# Designing a minibinder against HypA

The target was the hydrogenase maturation factor HypA from Nitrososphaerota.

Target sequence: MRVIGLWAGKAPVGLRLMHEYVIARGVIDSLLKAVSGSGRRIRDFRVVVGELSMLNMELLNEALTRLLEASELRGAGFRMEVEPASVGCGSCGFSMSFREAVSGLSEEEKEMIHFIPDLLASYTSCKRCGSLDLRIVSGRGVSVRDVSILEQ

Starting binder sequence: MRVLSTYSRYIIVGKYAARVTLEYTDDGEIIMRVEIYKLPGGKEVPEEEVIKRFNEFVEKMRRVAEKVLEKLREMQ

In silico complex, binder last:
Amino acid sequence: MRVIGLWAGKAPVGLRLMHEYVIARGVIDSLLKAVSGSGRRIRDFRVVVGELSMLNMELLNEALTRLLEASELRGAGFRMEVEPASVGCGSCGFSMSFREAVSGLSEEEKEMIHFIPDLLASYTSCKRCGSLDLRIVSGRGVSVRDVSILEQ
Amino acid sequence: MRVLSTYSRYIIVGKYAARVTLEYTDDGEIIMRVEIYKLPGGKEVPEEEVIKRFNEFVEKMRRVAEKVLEKLREMQ
Repeated sequence: MRVIGLWAGKAPVGLRLMHEYVIARGVIDSLLKAVSGSGRRIRDFRVVVGELSMLNMELLNEALTRLLEASELRGAGFRMEVEPASVGCGSCGFSMSFREAVSGLSEEEKEMIHFIPDLLASYTSCKRCGSLDLRIVSGRGVSVRDVSILEQ
Repeated sequence: MRVLSTYSRYIIVGKYAARVTLEYTDDGEIIMRVEIYKLPGGKEVPEEEVIKRFNEFVEKMRRVAEKVLEKLREMQ
């Protein structure tokens, strides 16, 4: 195992370079595209963040706030919500929450599975058919929902 | 070298953030990257506390990486 360290040291360079900023820009761009040419304005929206997305909610909130203020969407509000992840059986189609699938495992074991999902089969099997073919099927992404439009 | 899987976590202490990223490569190795950022805001926290909490966080991530490698070897 190799360890590589970078220190930006002098200025807060990382906000524009952090993954949260890239995600936030994608959210803003998708909203702008949705109202492009309509003359409509967005009142508020909901940002749904998967529990396994690896995103820092505080940093994502800051990035969204800054990007909204600097855009044509200025004045729009938003809320953030965490979406539970789910695990599906590749053999029989049974599904359960990720939380259920890793219930009883240590925090370290949960992080290992989050990093390498194939390790889930080392700890559990499908409760319906006994298969080891378990996959994370949702809860890794970010989506925008409940977009509310201002009339006029 | 190709990265097959990635895992990232942050810790924020005062005006600083540490991002630790694990990359699993097609060589069967894990690369751990540690990046330190100074944030535009945040509370004043003694530098000693920042260093202590960052070191603890990095060590936790190192243990995750070491255990993943151990488990992968057992599956092969």

All structures and binding effects here were computed rather than measured, and could be mistaken.

## 1. S8I + Y37F

Our model estimated that S8I + Y37F boosted binding. On the binder's first strand, S8 had only grazed target M54, whereas the nonpolar I8 packed against it. On the third strand, F37 lacked tyrosine's hydroxyl, kept the contact with target M18 and added target V13. Both plausibly improved hydrophobic packing, although this candidate could not separate their contributions. It became the running best.

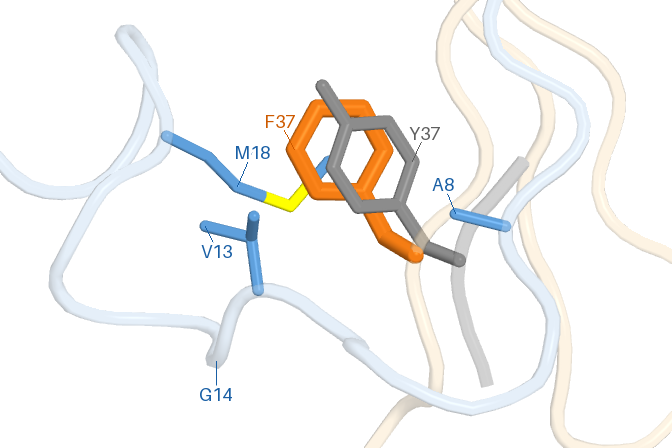
Y37F near target V13 and M18, with the old side chain in gray, the new one in orange and target residues in blue. Only one of the repeated predictions is pictured each time, with dashes for its possible hydrogen bonds; only those that persist from model to model count as bonds in the text.

## 2. K60Y

Predicted binding to the target after K60Y: about unchanged. K60, on the binder's helix, had formed a salt bridge with target E111. Tyrosine instead hydrogen-bonded to E111 and lay against it and target E108, while other contacts shifted in both directions. One polar interaction apparently substituted for another, and K60 was retained.

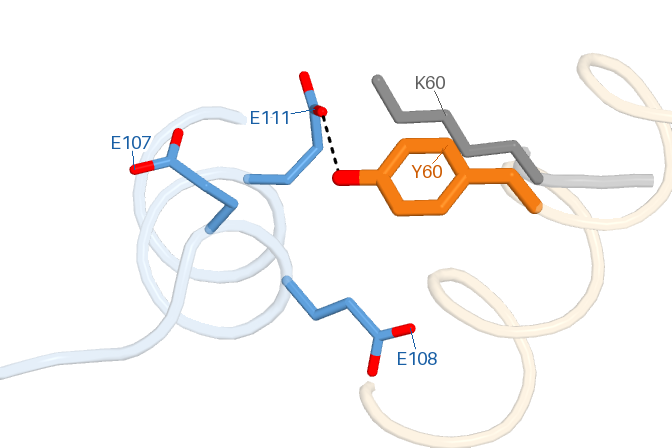
K60Y beside target E107, E108 and E111.

## 3. K71N

After K71N, the predicted affinity for the target was lower. The long lysine on the binder's helix had rested against target M112, L119 and Y123. Asparagine kept the first two contacts but traded packing against Y123 for a hydrogen bond, and binder V64 lost target M112. Lysine's hydrocarbon stem probably suited this hydrophobic patch better than a short amide. K71 stayed.

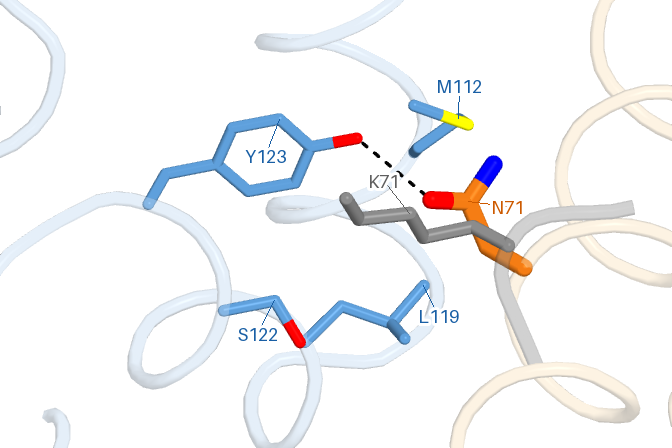
K71N with target M112, L119 and Y123.

## 4. Y7Q + I8V

The Y7Q + I8V form of the binder was predicted to grip the target far less tightly. On the first strand, Y7 had contacted target M54, E111, H114 and F115 and hydrogen-bonded to E111, while I8 had touched M54. The candidate could not be placed reliably on the target, so its new contacts were unknown. Losing the aromatic ring was a plausible cause, but the shorter valine may also have contributed. Neither mutation was kept.

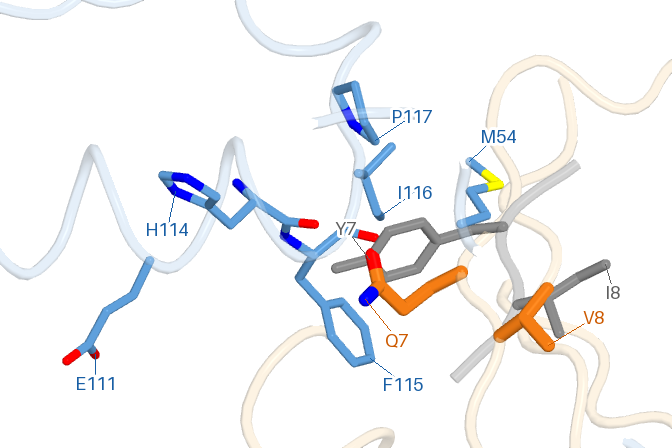
Y7Q + I8V near target M54, E111, H114 and F115.

## 5. F37Y + K71I

Grafting F37Y + K71I onto the running best greatly loosened its modelled grip. The first mutation restored a hydroxyl where F37 had met target V13 and M18. The second put a short, branched side chain where K71 had spanned target M112, L119 and Y123. No trustworthy bound arrangement emerged, so contacts could not explain the loss, and the pair was discarded.

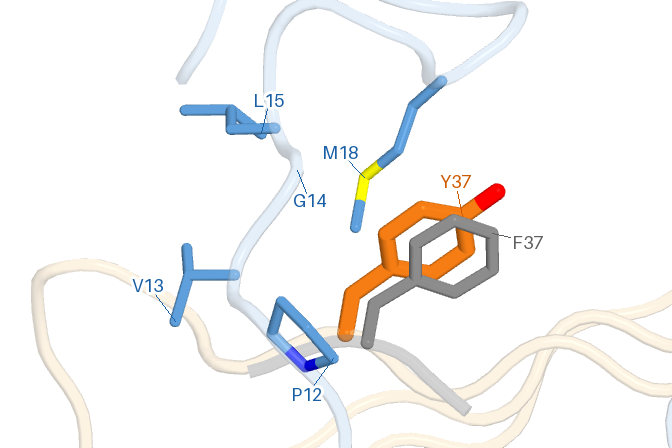
F37Y near target V13, L15 and M18.

## 6. I8T

Our model estimated that I8T diminished binding. Threonine, smaller and more polar than isoleucine, only brushed target M54, much as the original serine had. This single mutation suggested that nonpolar bulk at binder position 8 was useful in this setting, and I8 remained.

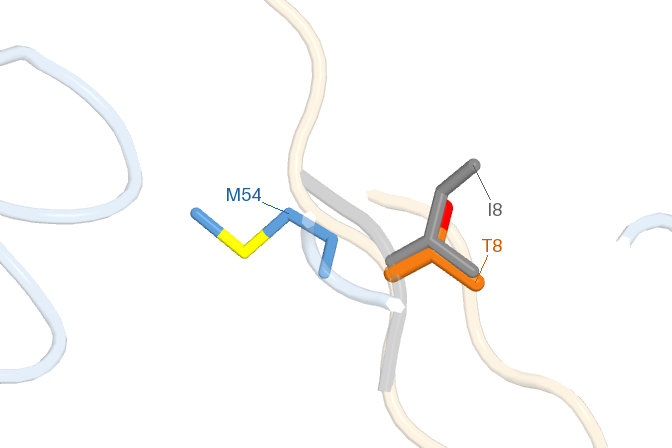
I8T next to target M54.

## 7. Y10S

Predicted binding to the target after Y10S: greatly improved. On the first strand, Y10 had pressed against target E20, N56 and L59 and hydrogen-bonded to E20. S10 gave up these contacts and made only a backbone hydrogen bond with N56. The ring may have crowded this largely polar spot, with serine letting the strand settle more comfortably. Y10S joined the running best.

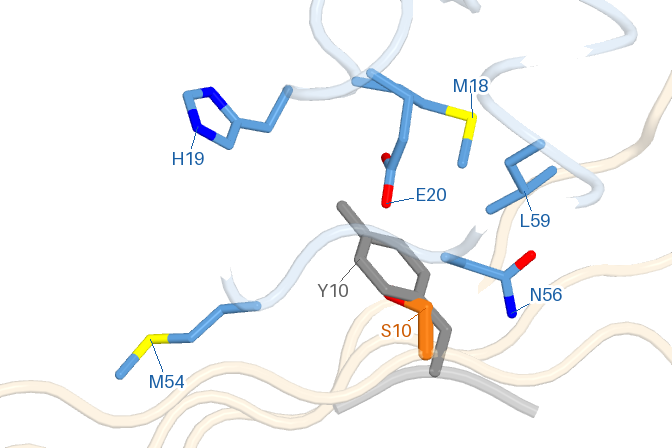
Y10S among target E20, N56 and L59.

## 8. S5M + L72E

After S5M + L72E, the computed affinity was much lower. S5, on the first strand, had hydrogen-bonded to the backbone of target F115; methionine touched target F115 and I116 but lost that bond. On the helix, L72 had packed against target L119, which glutamate scarcely reached. Either the missing bond or a charge beside a hydrophobic surface could have been costly. Both mutations were dropped.

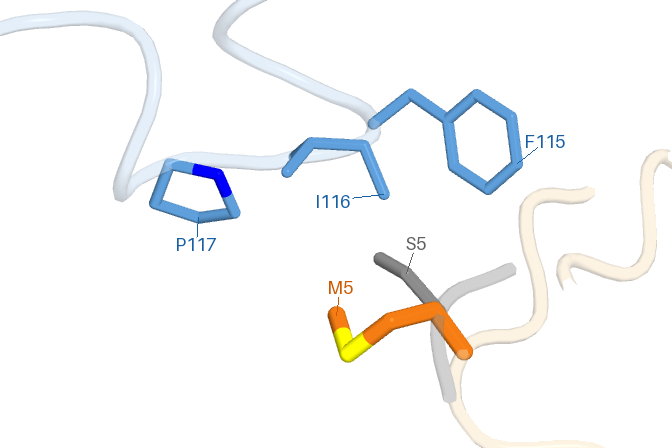
S5M beside target F115, I116 and P117.

## 9. I12Y + E23M

The I12Y + E23M form was expected to grip the target far less tightly. On the first strand, I12 had contacted target E58 and L59, while tyrosine reached target M18, N56 and L59. Binder S10 lost its backbone hydrogen bond with N56. Position 23, on the second strand, hardly met target F115 before or after. Crowding by the new ring seemed the likelier cause, though it was not isolated, and neither mutation was adopted.

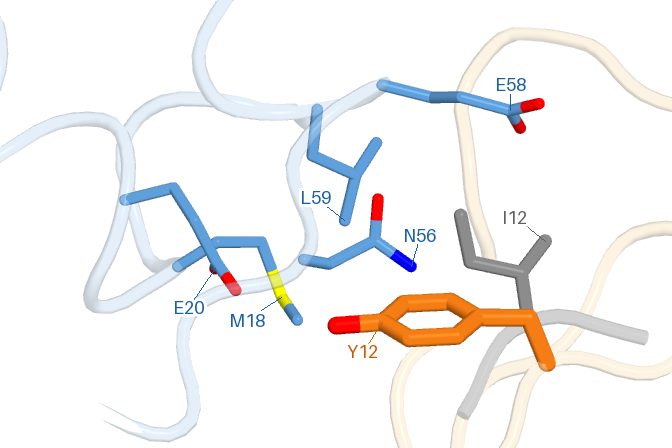
I12Y with target M18, N56, E58 and L59.

## 10. R62F + V68W

Grafting R62F + V68W onto the running best sharply weakened its predicted grip. Both positions lay on the binder's helix, where R62 had touched target M1 and V68 had nestled among target M112, F115 and L119. Tryptophan may have been too large for that space, but without a dependable model of the complex, neither mutation could be singled out. The running best stood.

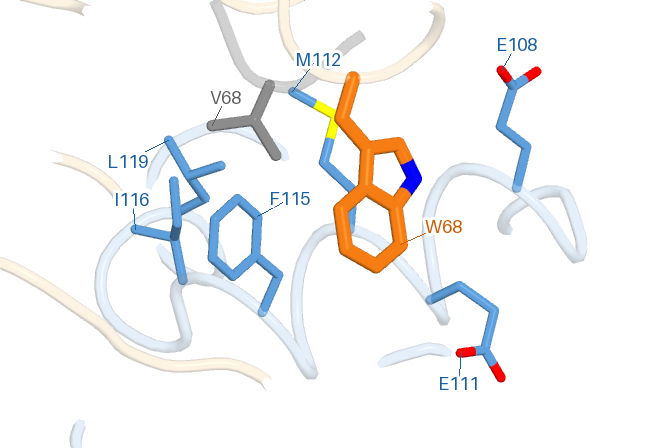
V68W near target M112, F115 and L119.

## 11. I8S + R19E

Our model estimated that I8S + R19E left binding about the same. S8 largely withdrew from target M54. On the second strand, R19 had only skimmed target L17, M18 and H19; glutamate packed against M18 and hydrogen-bonded to the H19 backbone, though close to the like charge of target E20. Given the I8T result, a gain at position 19 may have offset a loss at position 8. The pair was not carried forward.

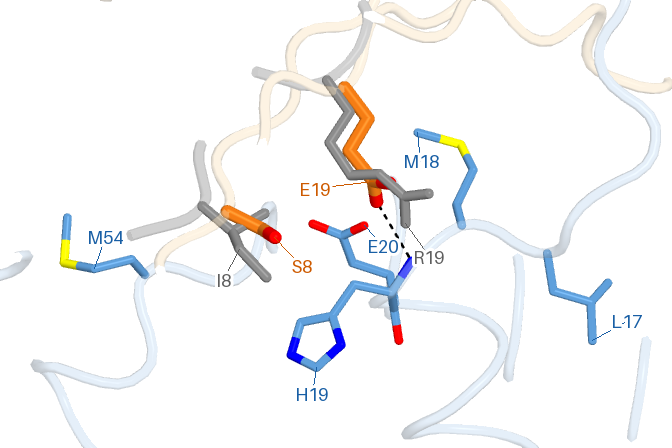
I8S + R19E with target M18, H19, E20 and M54.

## 12. R19I + I31L

Predicted binding after R19I + I31L: greatly reduced. I19 gained packing against target M18, and L31, on the third strand, touched target R2 and I4 just as isoleucine had. However, binder V34 lost its backbone hydrogen bond with target I4, and binder R33 lost contact with that residue. Disturbed pairing between binder and target strands was a possible explanation. Both mutations were set aside.

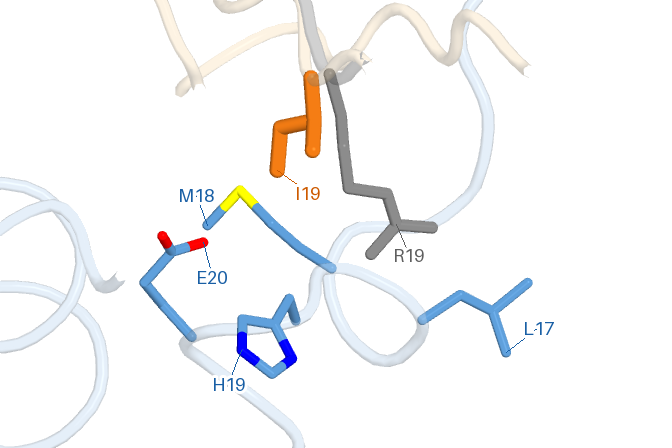
R19I beside target L17, M18 and H19.

## 13. S10Q + K60L

After S10Q + K60L, the modelled affinity was lower. Q10 hydrogen-bonded to target E20 and the backbone of target H19, but lost the backbone bond with target N56. L60 touched target E108 and gave up the salt bridge to target E111, without the replacement hydrogen bond that tyrosine had offered. Either change could have contributed, and neither was kept.

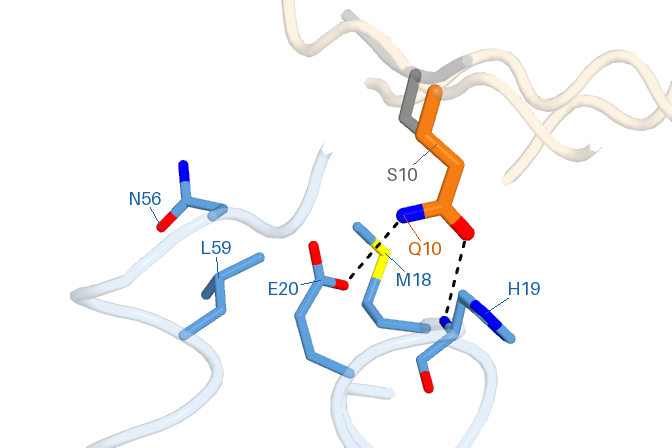
S10Q among target H19, E20 and N56.

## 14. I36S + F37E

The I36S + F37E form was predicted to grip the target about as tightly as the running best. On the third strand, S36 still touched target W7. E37 exchanged target V13 and M18 for target L15 and R16, and binder E35 also reached L15. The new contacts may have compensated for the old, suggesting a tolerant end of the strand. I36 and F37 stayed.

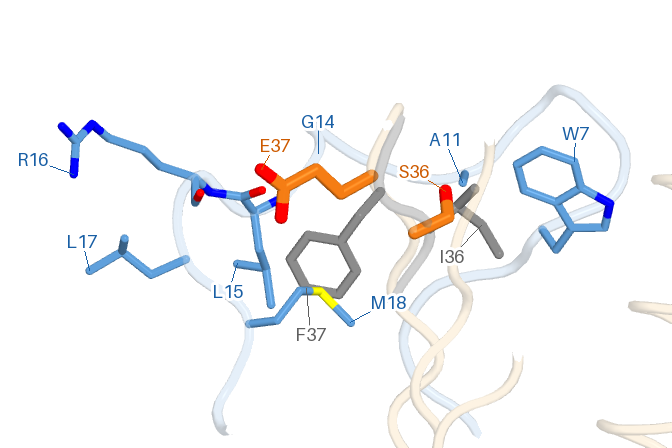
I36S + F37E near target W7, L15, R16 and M18.

## 15. I12K + R19E

Grafting I12K + R19E onto the running best improved its predicted grip. K12 preserved the packing against target E58 and L59 and added salt bridges to target E58 and E62. E19 again met target M18 and the H19 backbone, and now formed a salt bridge with target R16, despite remaining near target E20. Complementary charges probably helped, although neither mutation was tested alone. Both were carried forward.

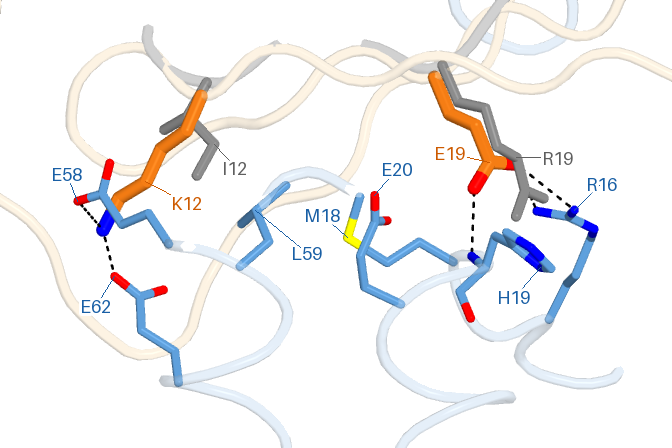
I12K + R19E with target R16, H19, E58 and E62.

## 16. S10Y

Our model estimated that S10Y greatly diminished binding. The restored ring lay against target M18, N56 and L59, but the hydrogen bonds that S10 had by now made with target E20 and N56 disappeared. Binder K12 also lost its packing against target E58, L59 and E62. This reversal supported the inference that tyrosine crowded the site, and S10 was retained.

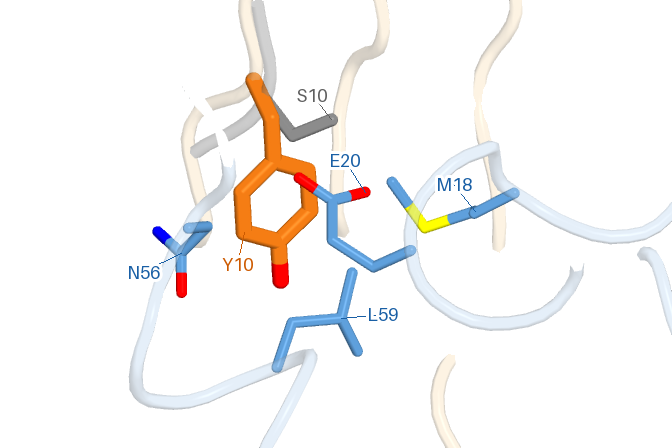
S10Y among target M18, E20, N56 and L59.

## 17. M32Q + V68T

Predicted binding after M32Q + V68T: essentially unchanged. On the third strand, Q32 lost packing against target V3 but preserved the backbone hydrogen bonds with target R2 and I4. On the helix, T68 kept target F115 and exchanged target M112 and L119 for I116. Intact strand pairing and threonine's valine-like size may have explained the tolerance. The running best did not change.

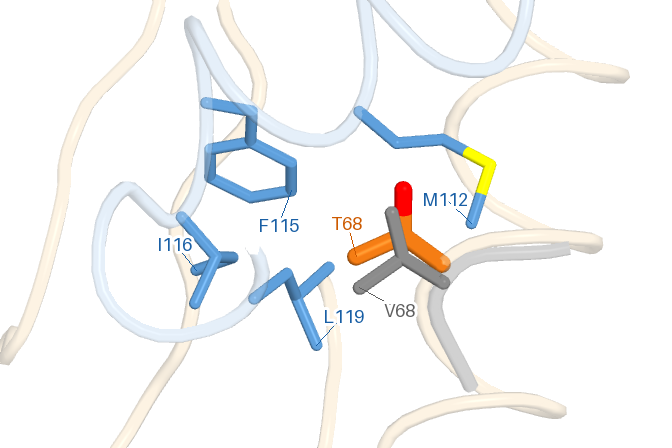
V68T near target M112, F115, I116 and L119.

## The final design and what HypA favored

Candidate 15 was the best overall. It carried S8I + Y10S + I12K + R19E + Y37F and was predicted to bind far better than the starting binder.

Final binder sequence: MRVLSTYIRSIKVGKYAAEVTLEYTDDGEIIMRVEIFKLPGGKEVPEEEVIKRFNEFVEKMRRVAEKVLEKLREMQ

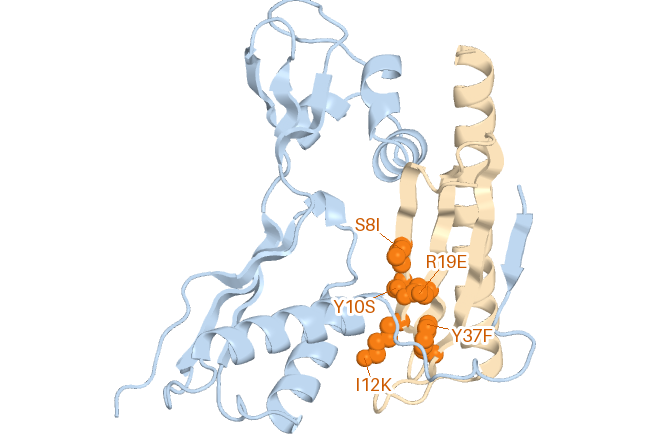
The whole final complex, with the target in pale blue, the binder in pale orange and side chains that differ from the start as orange spheres.

The predictions favored a binder whose third strand paired, through the backbone of positions 30, 32 and 34, with target R2, I4 and L6. Side chains at binder positions 32, 36 and 37 tolerated polar replacements in the combinations tried.

Around target M112, F115 and L119, the favored designs kept a small hydrogen-bonding S5, an aromatic Y7, a compact residue at 68, a long-stemmed K71 and a nonpolar L72. Of these, only K71 was tested alone.

The clearest predicted preference was for a small serine at binder position 10, facing target E20 and N56. Nearby, the best design combined a nonpolar residue at 8, a positive charge at 12 toward target E58 and E62, and a negative charge at 19 toward target R16.

The predictions argued against tyrosine at 10 and short polar residues at 8 or 71. Less certainly, because the mutations came in pairs, they also disfavored large rings at 12 or 68, losing the ring at 7, an acid at 72, and changes that disturbed the strand pairing.